# Nanobody replacements against a Stenotrophomonas transcriptional regulator

Target sequence: MLDNAQTDPTPSSTPPDAAGNTAHKTTFELLELAARFRHPAAVAALLEACIIESNGDAQIIARTLAAIVHAQGVRDFSQRSGVSCRQLRRELTGRRPAQFATVLQVTRTLGLSLHLTATGRDG

Starting nanobody, numbered sequentially: QVQLAETGGGLVQPGGARTLSCAASESVSSLFVIGWYRQAPGKPRELVAEIFSNGAIYYGDSLKGRFTISRDNAANTVNLQMNNLAPEDTALYYCNAIKLRLLSRRDYWGQGTQVTVSS

Folding the sequences together gives this model.
Amino acid sequence: MLDNAQTDPTPSSTPPDAAGNTAHKTTFELLELAARFRHPAAVAALLEACIIESNGDAQIIARTLAAIVHAQGVRDFSQRSGVSCRQLRRELTGRRPAQFATVLQVTRTLGLSLHLTATGRDG
Amino acid sequence: QVQLAETGGGLVQPGGARTLSCAASESVSSLFVIGWYRQAPGKPRELVAEIFSNGAIYYGDSLKGRFTISRDNAANTVNLQMNNLAPEDTALYYCNAIKLRLLSRRDYWGQGTQVTVSS
Repeated sequence: MLDNAQTDPTPSSTPPDAAGNTAHKTTFELLELAARFRHPAAVAALLEACIIESNGDAQIIARTLAAIVHAQGVRDFSQRSGVSCRQLRRELTGRRPAQFATVLQVTRTLGLSLHLTATGRDG
Repeated sequence: QVQLAETGGGLVQPGGARTLSCAASESVSSLFVIGWYRQAPGKPRELVAEIFSNGAIYYGDSLKGRFTISRDNAANTVNLQMNNLAPEDTALYYCNAIKLRLLSRRDYWGQGTQVTVSS
């Protein structure tokens, strides 16, 4: 038997860049926070903090929701929300842009209400 | 660096009350979560109460509704009102806070203040 695993050429365009490393570190931190802070009030606070800190970055918000859904159990969450496990993974992990309807259904299932506050400026 | 300083510990009789205060070196409303933990001799540290940046409050399971946490933004403190104290509440009480920065977690602890309920 020939076990000749050729040294595959590392894709030369995939060295971790600053943006890529930051995204993976941010995902790990979100998973730890979501696992620790599971009750709805803490979930709301975590989402609000991530929105503020990321200046509304859609990818970070989706990953935050992904971490929260994972901490609650994806299969159980899929049943409660009516969103398939496949759709949750594809849209919340950043493989595809999350549909707004999916975000609304996820937040509703988490027991959250979405409210908007105007960003006020003098003048 | 967030610095946390606890005050208000001491000796108290069973059934008594006591208020602990945690002063923070930064705005308490800007911390993701700030609250109280306690550790009795020979036991693991446990959550007592915490307040999140959005004002939400969570109490540890062992409190039975006897403790109340509040945030005083003017004094920049987080206070723990403890009522109907029992010997089982004897512990070193710690203030704890988590600050998020670019979604990185930073944990801060105070030195602790001893509460002793006479048996």

All structures, and all verdicts on binding, are computed rather than measured.

## p.Tyr58Met + p.Leu100Phe

What follows when CDR2 loses a ring and CDR3 gains one?

Result: The mutant ranks about level with the starting design, which remains the current lead. Phe100 packs against target Leu33, Leu46, Ala49 and Cys50, a patch leucine only grazes, and Met58 still meets target His39. Losses elsewhere, including binder Asn54's hydrogen bond to target Glu48, may offset this.

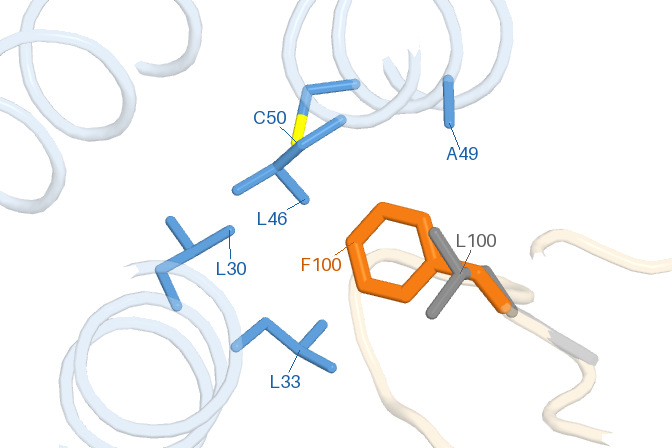
p.Leu100Phe near target Leu33, Leu46 and Cys50, with the old side chain gray, the new orange and the target blue. Only one of the repeated predictions is pictured each time, with dashes for its possible hydrogen bonds; the text counts only contacts that most of the models share.

## p.Phe32Trp + p.Ile98Pro

How do a larger CDR1 ring and a CDR3 proline fare?

Result: Predicted affinity is lower. Trp32 adds target Leu33 and Ala49, and Pro98 retains target Phe37, but the nanobody shifts and loses hydrogen bonds to target Glu48 and Glu53.

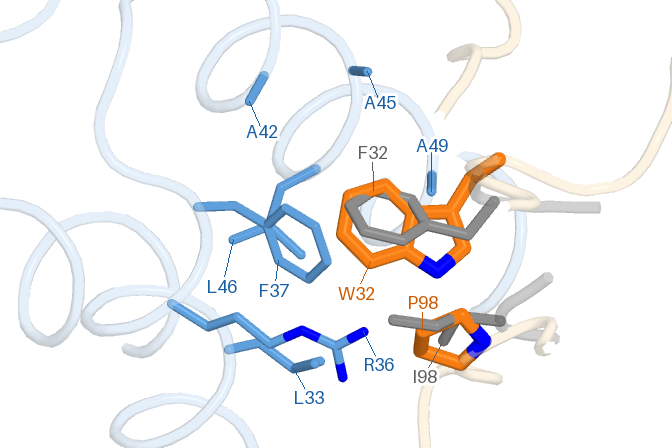
p.Phe32Trp + p.Ile98Pro near target Leu33, Phe37 and Ala49.

## p.Phe32Leu + p.Arg105Glu

What about a smaller CDR1 side chain with a CDR3 charge reversal?

Result: The calculation disfavors the pair. Leu32 gains target Leu33 but loses Phe37. Position 105 trades one like-charge neighbor, target Arg36, for another, target Glu32, and binder Asp107 loses its salt bridge.

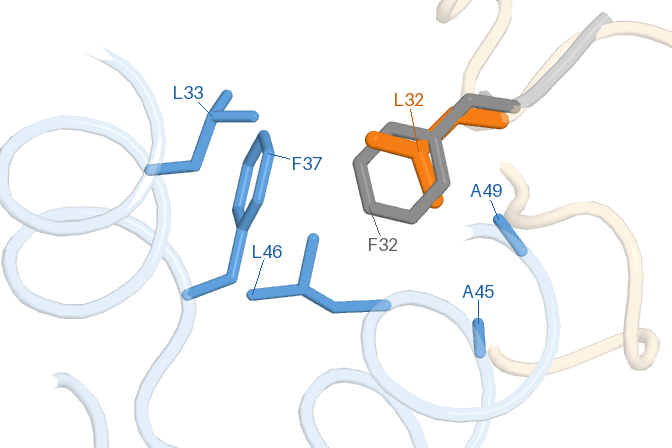
p.Phe32Leu near target Leu33, Phe37 and Leu46.

## p.Phe52Trp + p.Tyr58Gln

How does CDR2 respond to changing two aromatics?

Result: This mutant ranks far lower and cannot be placed reliably. Phe52 normally sits against target Phe37, His39, Ala42 and Ala45, where tryptophan may be too bulky.

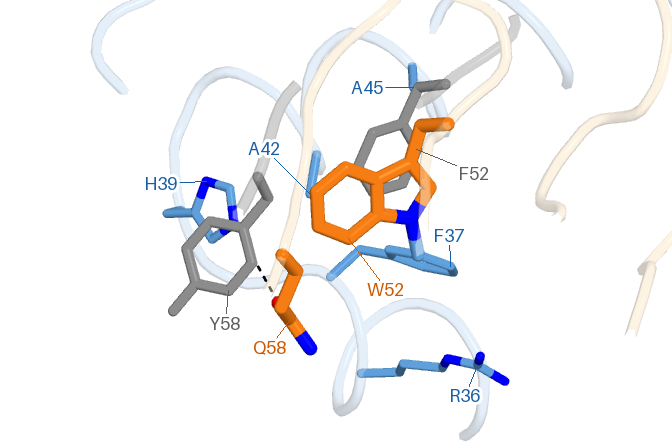
p.Phe52Trp + p.Tyr58Gln near target Phe37, His39 and Ala42.

## p.Tyr58Lys + p.Leu102Thr

What do more polar residues in CDR2 and CDR3 do?

Result: Predicted affinity is essentially unchanged, and the current lead stays. Lys58 only brushes target His39, and position 102 loses its backbone hydrogen bond to target Glu53. New contacts elsewhere may compensate.

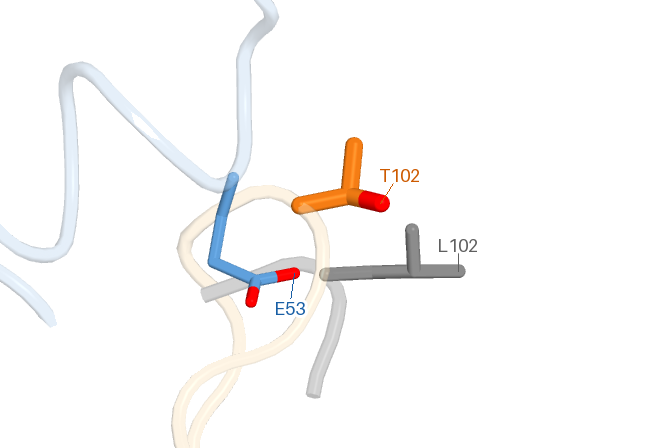
p.Leu102Thr beside target Glu53.

## p.Val33Lys + p.Leu100Pro

What happens with lysine in CDR1 and proline in CDR3?

Result: The pair is strongly disfavored, and no dependable complex emerges. Lysine puts a charge where valine meets target Phe37, and proline restricts the backbone; either could be responsible.

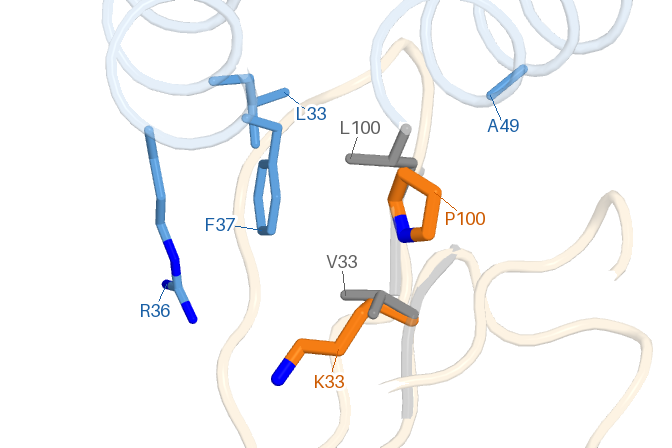
p.Val33Lys + p.Leu100Pro laid onto the earlier pose, near target Leu33 and Phe37.

## p.Val33Trp + p.Glu50Ser

What if CDR1 gains bulk while CDR2 sheds an acid?

Result: The mutant ranks lower. Trp33 keeps valine's contact with target Phe37, while Ser50 makes no lasting contact. The nanobody moves and its Ile98 leaves that ring, possibly through crowding.

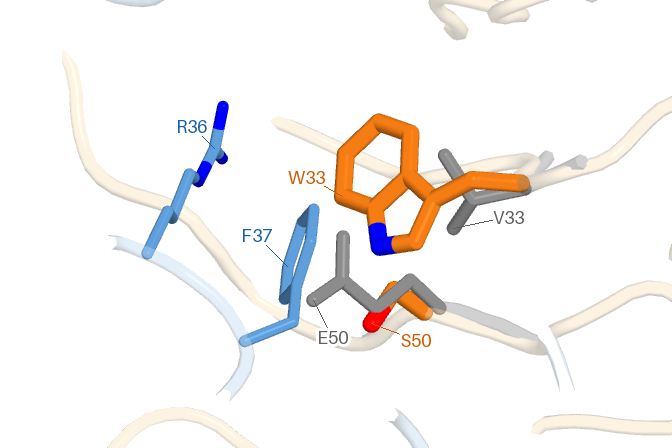
p.Val33Trp + p.Glu50Ser near target Arg36 and Phe37, with the old binder laid onto the new pose.

## p.Val33Ala + p.Arg105Trp

What if CDR1 sheds bulk while CDR3 swaps a charge for a ring?

Result: Predicted affinity is higher, making this the current lead. Trp105 lies against target Glu29, Glu32 and Leu33 and hydrogen-bonds to the backbone of that Glu29; the like-charge pairing with target Arg36 is gone. Ala33 gives up target Phe37, which binder Glu50 picks up as the pose shifts. Broader packing and less repulsion plausibly help, though neither replacement is tested alone.

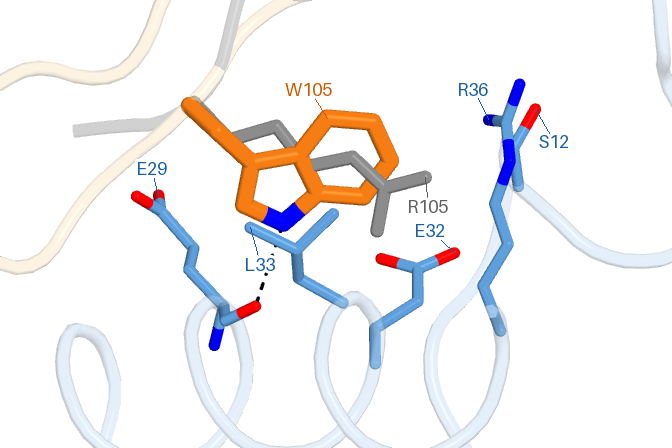
p.Arg105Trp near target Glu29, Glu32 and Leu33, with the old binder laid onto the new pose.

## p.Glu50Gln + p.Asn96Arg

How does making CDR2 and CDR3 more positive play out?

Result: It ranks lower. Gln50 barely reaches target Phe37. Arg96 forms a salt bridge with target Asp8, but target Arg36 loses its bonds to binder Tyr37, Asn96 and Asp107, probably a poor exchange.

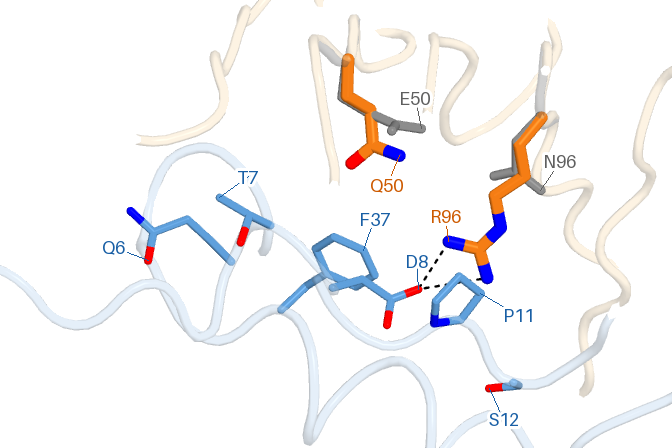
p.Glu50Gln + p.Asn96Arg near target Asp8 and Phe37, with the old binder laid onto the new pose.

## p.Phe32Asp + p.Ser53Glu

What comes of adding acids to CDR1 and CDR2?

Result: Predicted affinity is far lower, with no trustworthy placement. Binder Ser53 makes little contact, but Phe32 covers target Leu33, Ala45, Leu46 and Ala49, a nonpolar surface where burying aspartate would likely be costly.

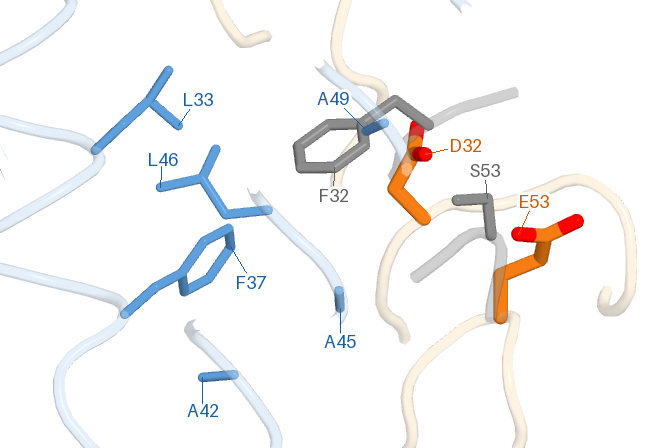
p.Phe32Asp + p.Ser53Glu near target Ala45, Leu46 and Ala49.

## p.Leu103Ala + p.Asp107Arg

How does CDR3 take a shorter side chain and a reversed charge?

Result: The mutant is disfavored. Ala103 touches target Leu30 in place of Thr26, Ile60 and Arg63. Arg107 turns a salt bridge with target Arg36 into likely repulsion.

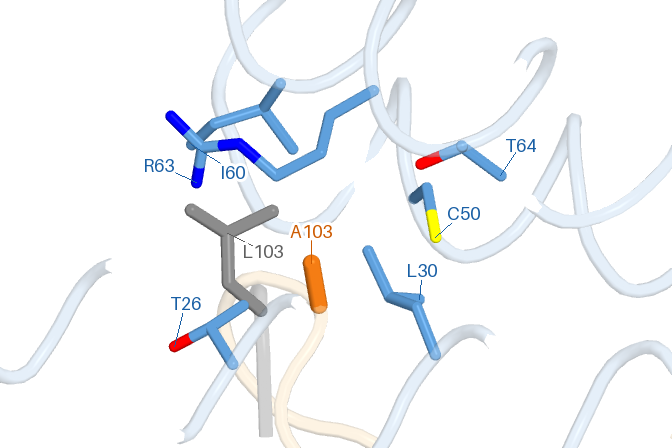
p.Leu103Ala near target Thr26, Leu30 and Ile60.

## p.Leu100Phe + p.Ser104Thr

How does CDR3 take an added ring and an extra methyl group?

Result: The calculation favors this mutant, which becomes the current lead. Leu100 packs against only target Leu46 and Ala49; Phe100 adds target Leu30, Leu33, Cys50 and Glu53. Thr104 settles against target Glu29, and the pose adjusts. Fuller packing between helices may explain the gain, but Phe100 brought no net benefit alongside Met58 earlier, so context seems to matter.

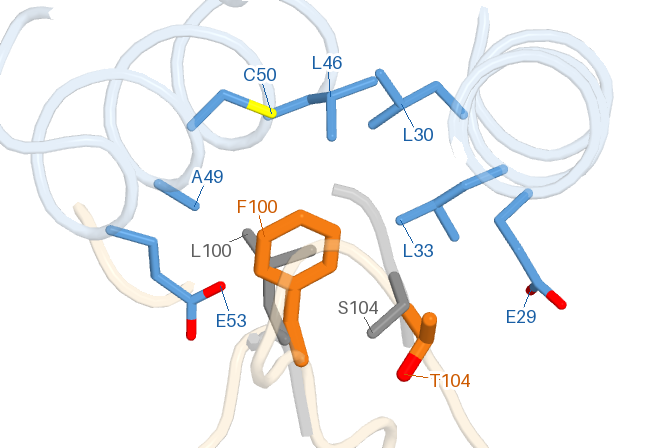
p.Leu100Phe + p.Ser104Thr near target Glu29, Leu33 and Leu46.

## p.Phe52Tyr + p.Tyr58Met

What do a new hydroxyl and a flexible chain do in CDR2?

Result: The ranking hardly moves, so neither is kept. Tyr52 exchanges target His39 for Ala41 while retaining its other partners, and Met58 preserves tyrosine's contact with that histidine.

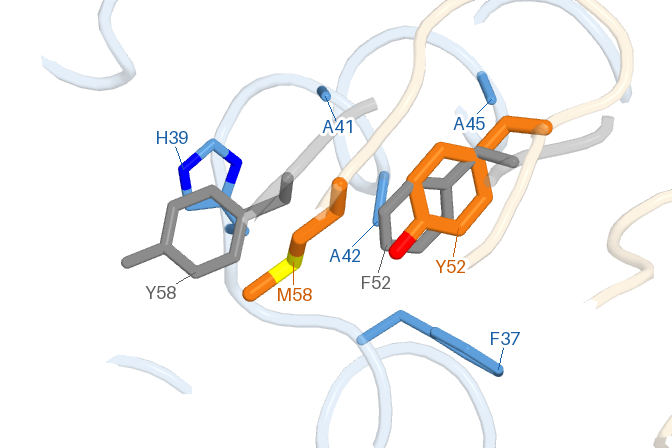
p.Phe52Tyr + p.Tyr58Met near target Phe37, His39 and Ala41.

## p.Ser53Arg + p.Asn96Arg

What is the effect of arginines in CDR2 and CDR3?

Result: Predicted affinity falls. Arg53, like serine, only skims the target. Arg96 replaces a hydrogen bond to target Arg36 with a nearby like charge, the likelier cause.

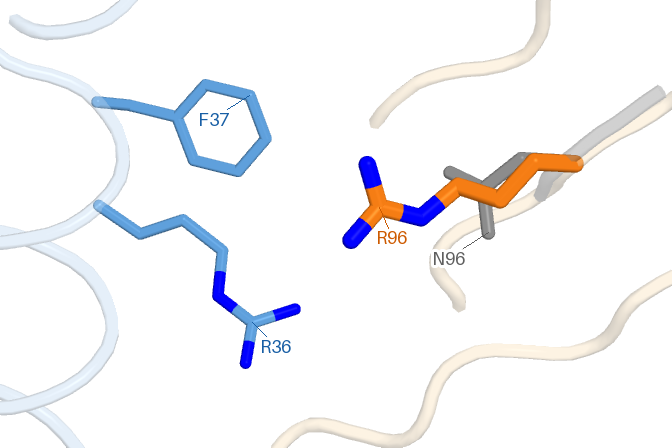
p.Asn96Arg beside target Arg36 and Phe37.

## p.Asn54Met + p.Phe100Ile

How do methionine in CDR2 and isoleucine in CDR3 compare with the current lead?

Result: They rank far lower. Position 54 moves from target Ala45 to Ala44 and Glu48 as the pose shifts. Ile100 retains only target Leu33 and Ala49, suggesting an underfilled patch, although Met54 may share the blame.

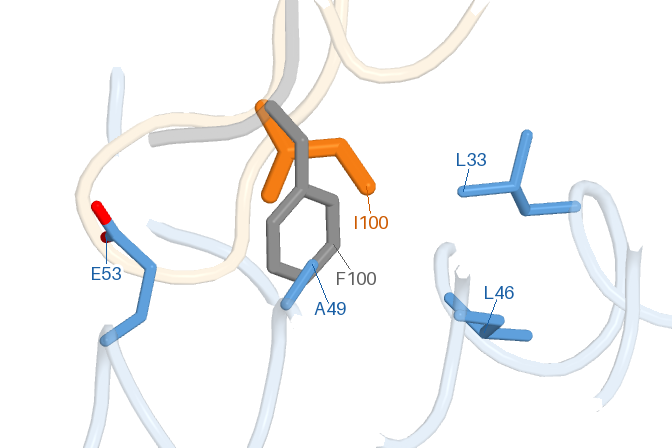
p.Phe100Ile near target Leu33, Leu46 and Ala49, with the old binder laid onto the new pose.

## p.Asn96Asp + p.Leu103Thr

What do an acid and a small polar residue bring to CDR3?

Result: The calculation disfavors them. Asp96 forms a salt bridge with target Arg36, but Thr103 leaves target Thr26, Cys50, Glu53 and Ile60 for Thr22. The lost contacts may outweigh the charge pair.

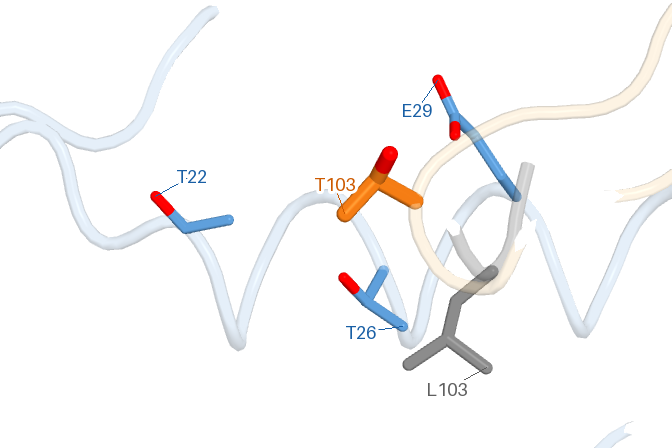
p.Leu103Thr near target Thr22 and Thr26, with the old binder laid onto the new pose.

## p.Asn96Asp + p.Trp105Arg

What if that acid accompanies a return to arginine at 105?

Result: Predicted affinity is far lower. Asp96 and Arg105 form salt bridges with target Arg36 and Glu29, respectively. However, tryptophan's broad contact disappears, and binder Phe32 and Phe100 lose some packing, for which the charge pairs apparently cannot compensate.

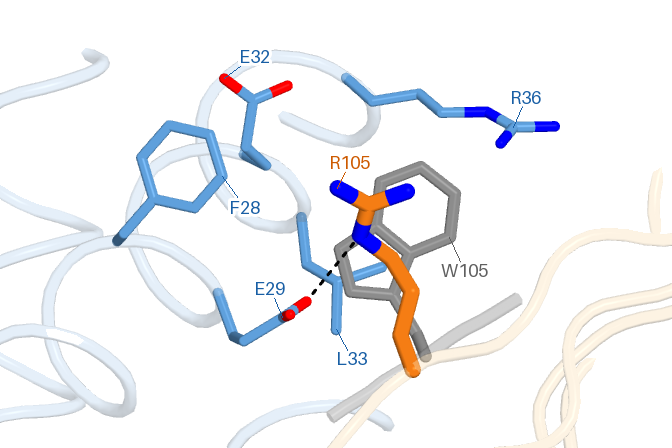
p.Trp105Arg near target Glu29, Leu33 and Arg36.

## The final design and what the predictions favor

The best-ranked design carries p.Val33Ala + p.Leu100Phe + p.Ser104Thr + p.Arg105Trp. It ranks higher than the start, and its interface is modelled with moderate confidence.

Final sequence: QVQLAETGGGLVQPGGARTLSCAASESVSSLFAIGWYRQAPGKPRELVAEIFSNGAIYYGDSLKGRFTISRDNAANTVNLQMNNLAPEDTALYYCNAIKFRLLTWRDYWGQGTQVTVSS

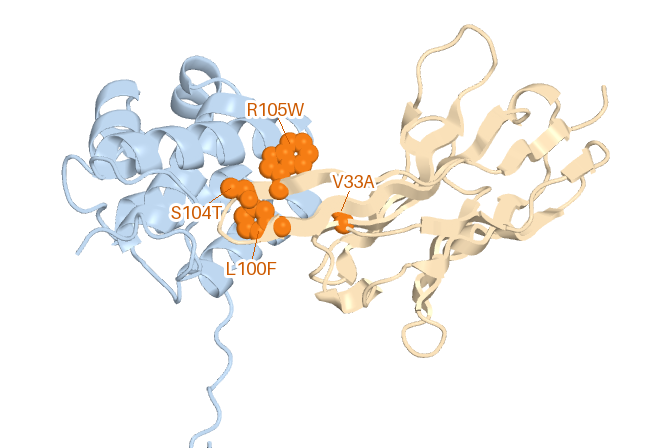
The final complex, with the target pale blue, the binder pale orange and the changed side chains as orange spheres.

Because replacements come in pairs, preferences at single positions are inferences. The predictions favor broad nonpolar coverage of the target's helices: binder Phe32 and Phe100 over target Leu33, Leu46 and Ala49, binder Trp105 along target Glu29 to Leu33, and binder Leu103 against target Ile60. Phenylalanine or tyrosine suits binder position 52, beside target Phe37, while position 58 tolerates methionine or lysine. They also favor surrounding target Arg36 with polar or acidic partners, here binder Tyr37, Asn96 and Asp107.

The calculation disfavors binders with arginine at 96, 105 or 107, charge at 32 or 33, tryptophan at 32, 33 or 52, or smaller side chains at 100 and 103. In these models, a new salt bridge does not make up for lost packing.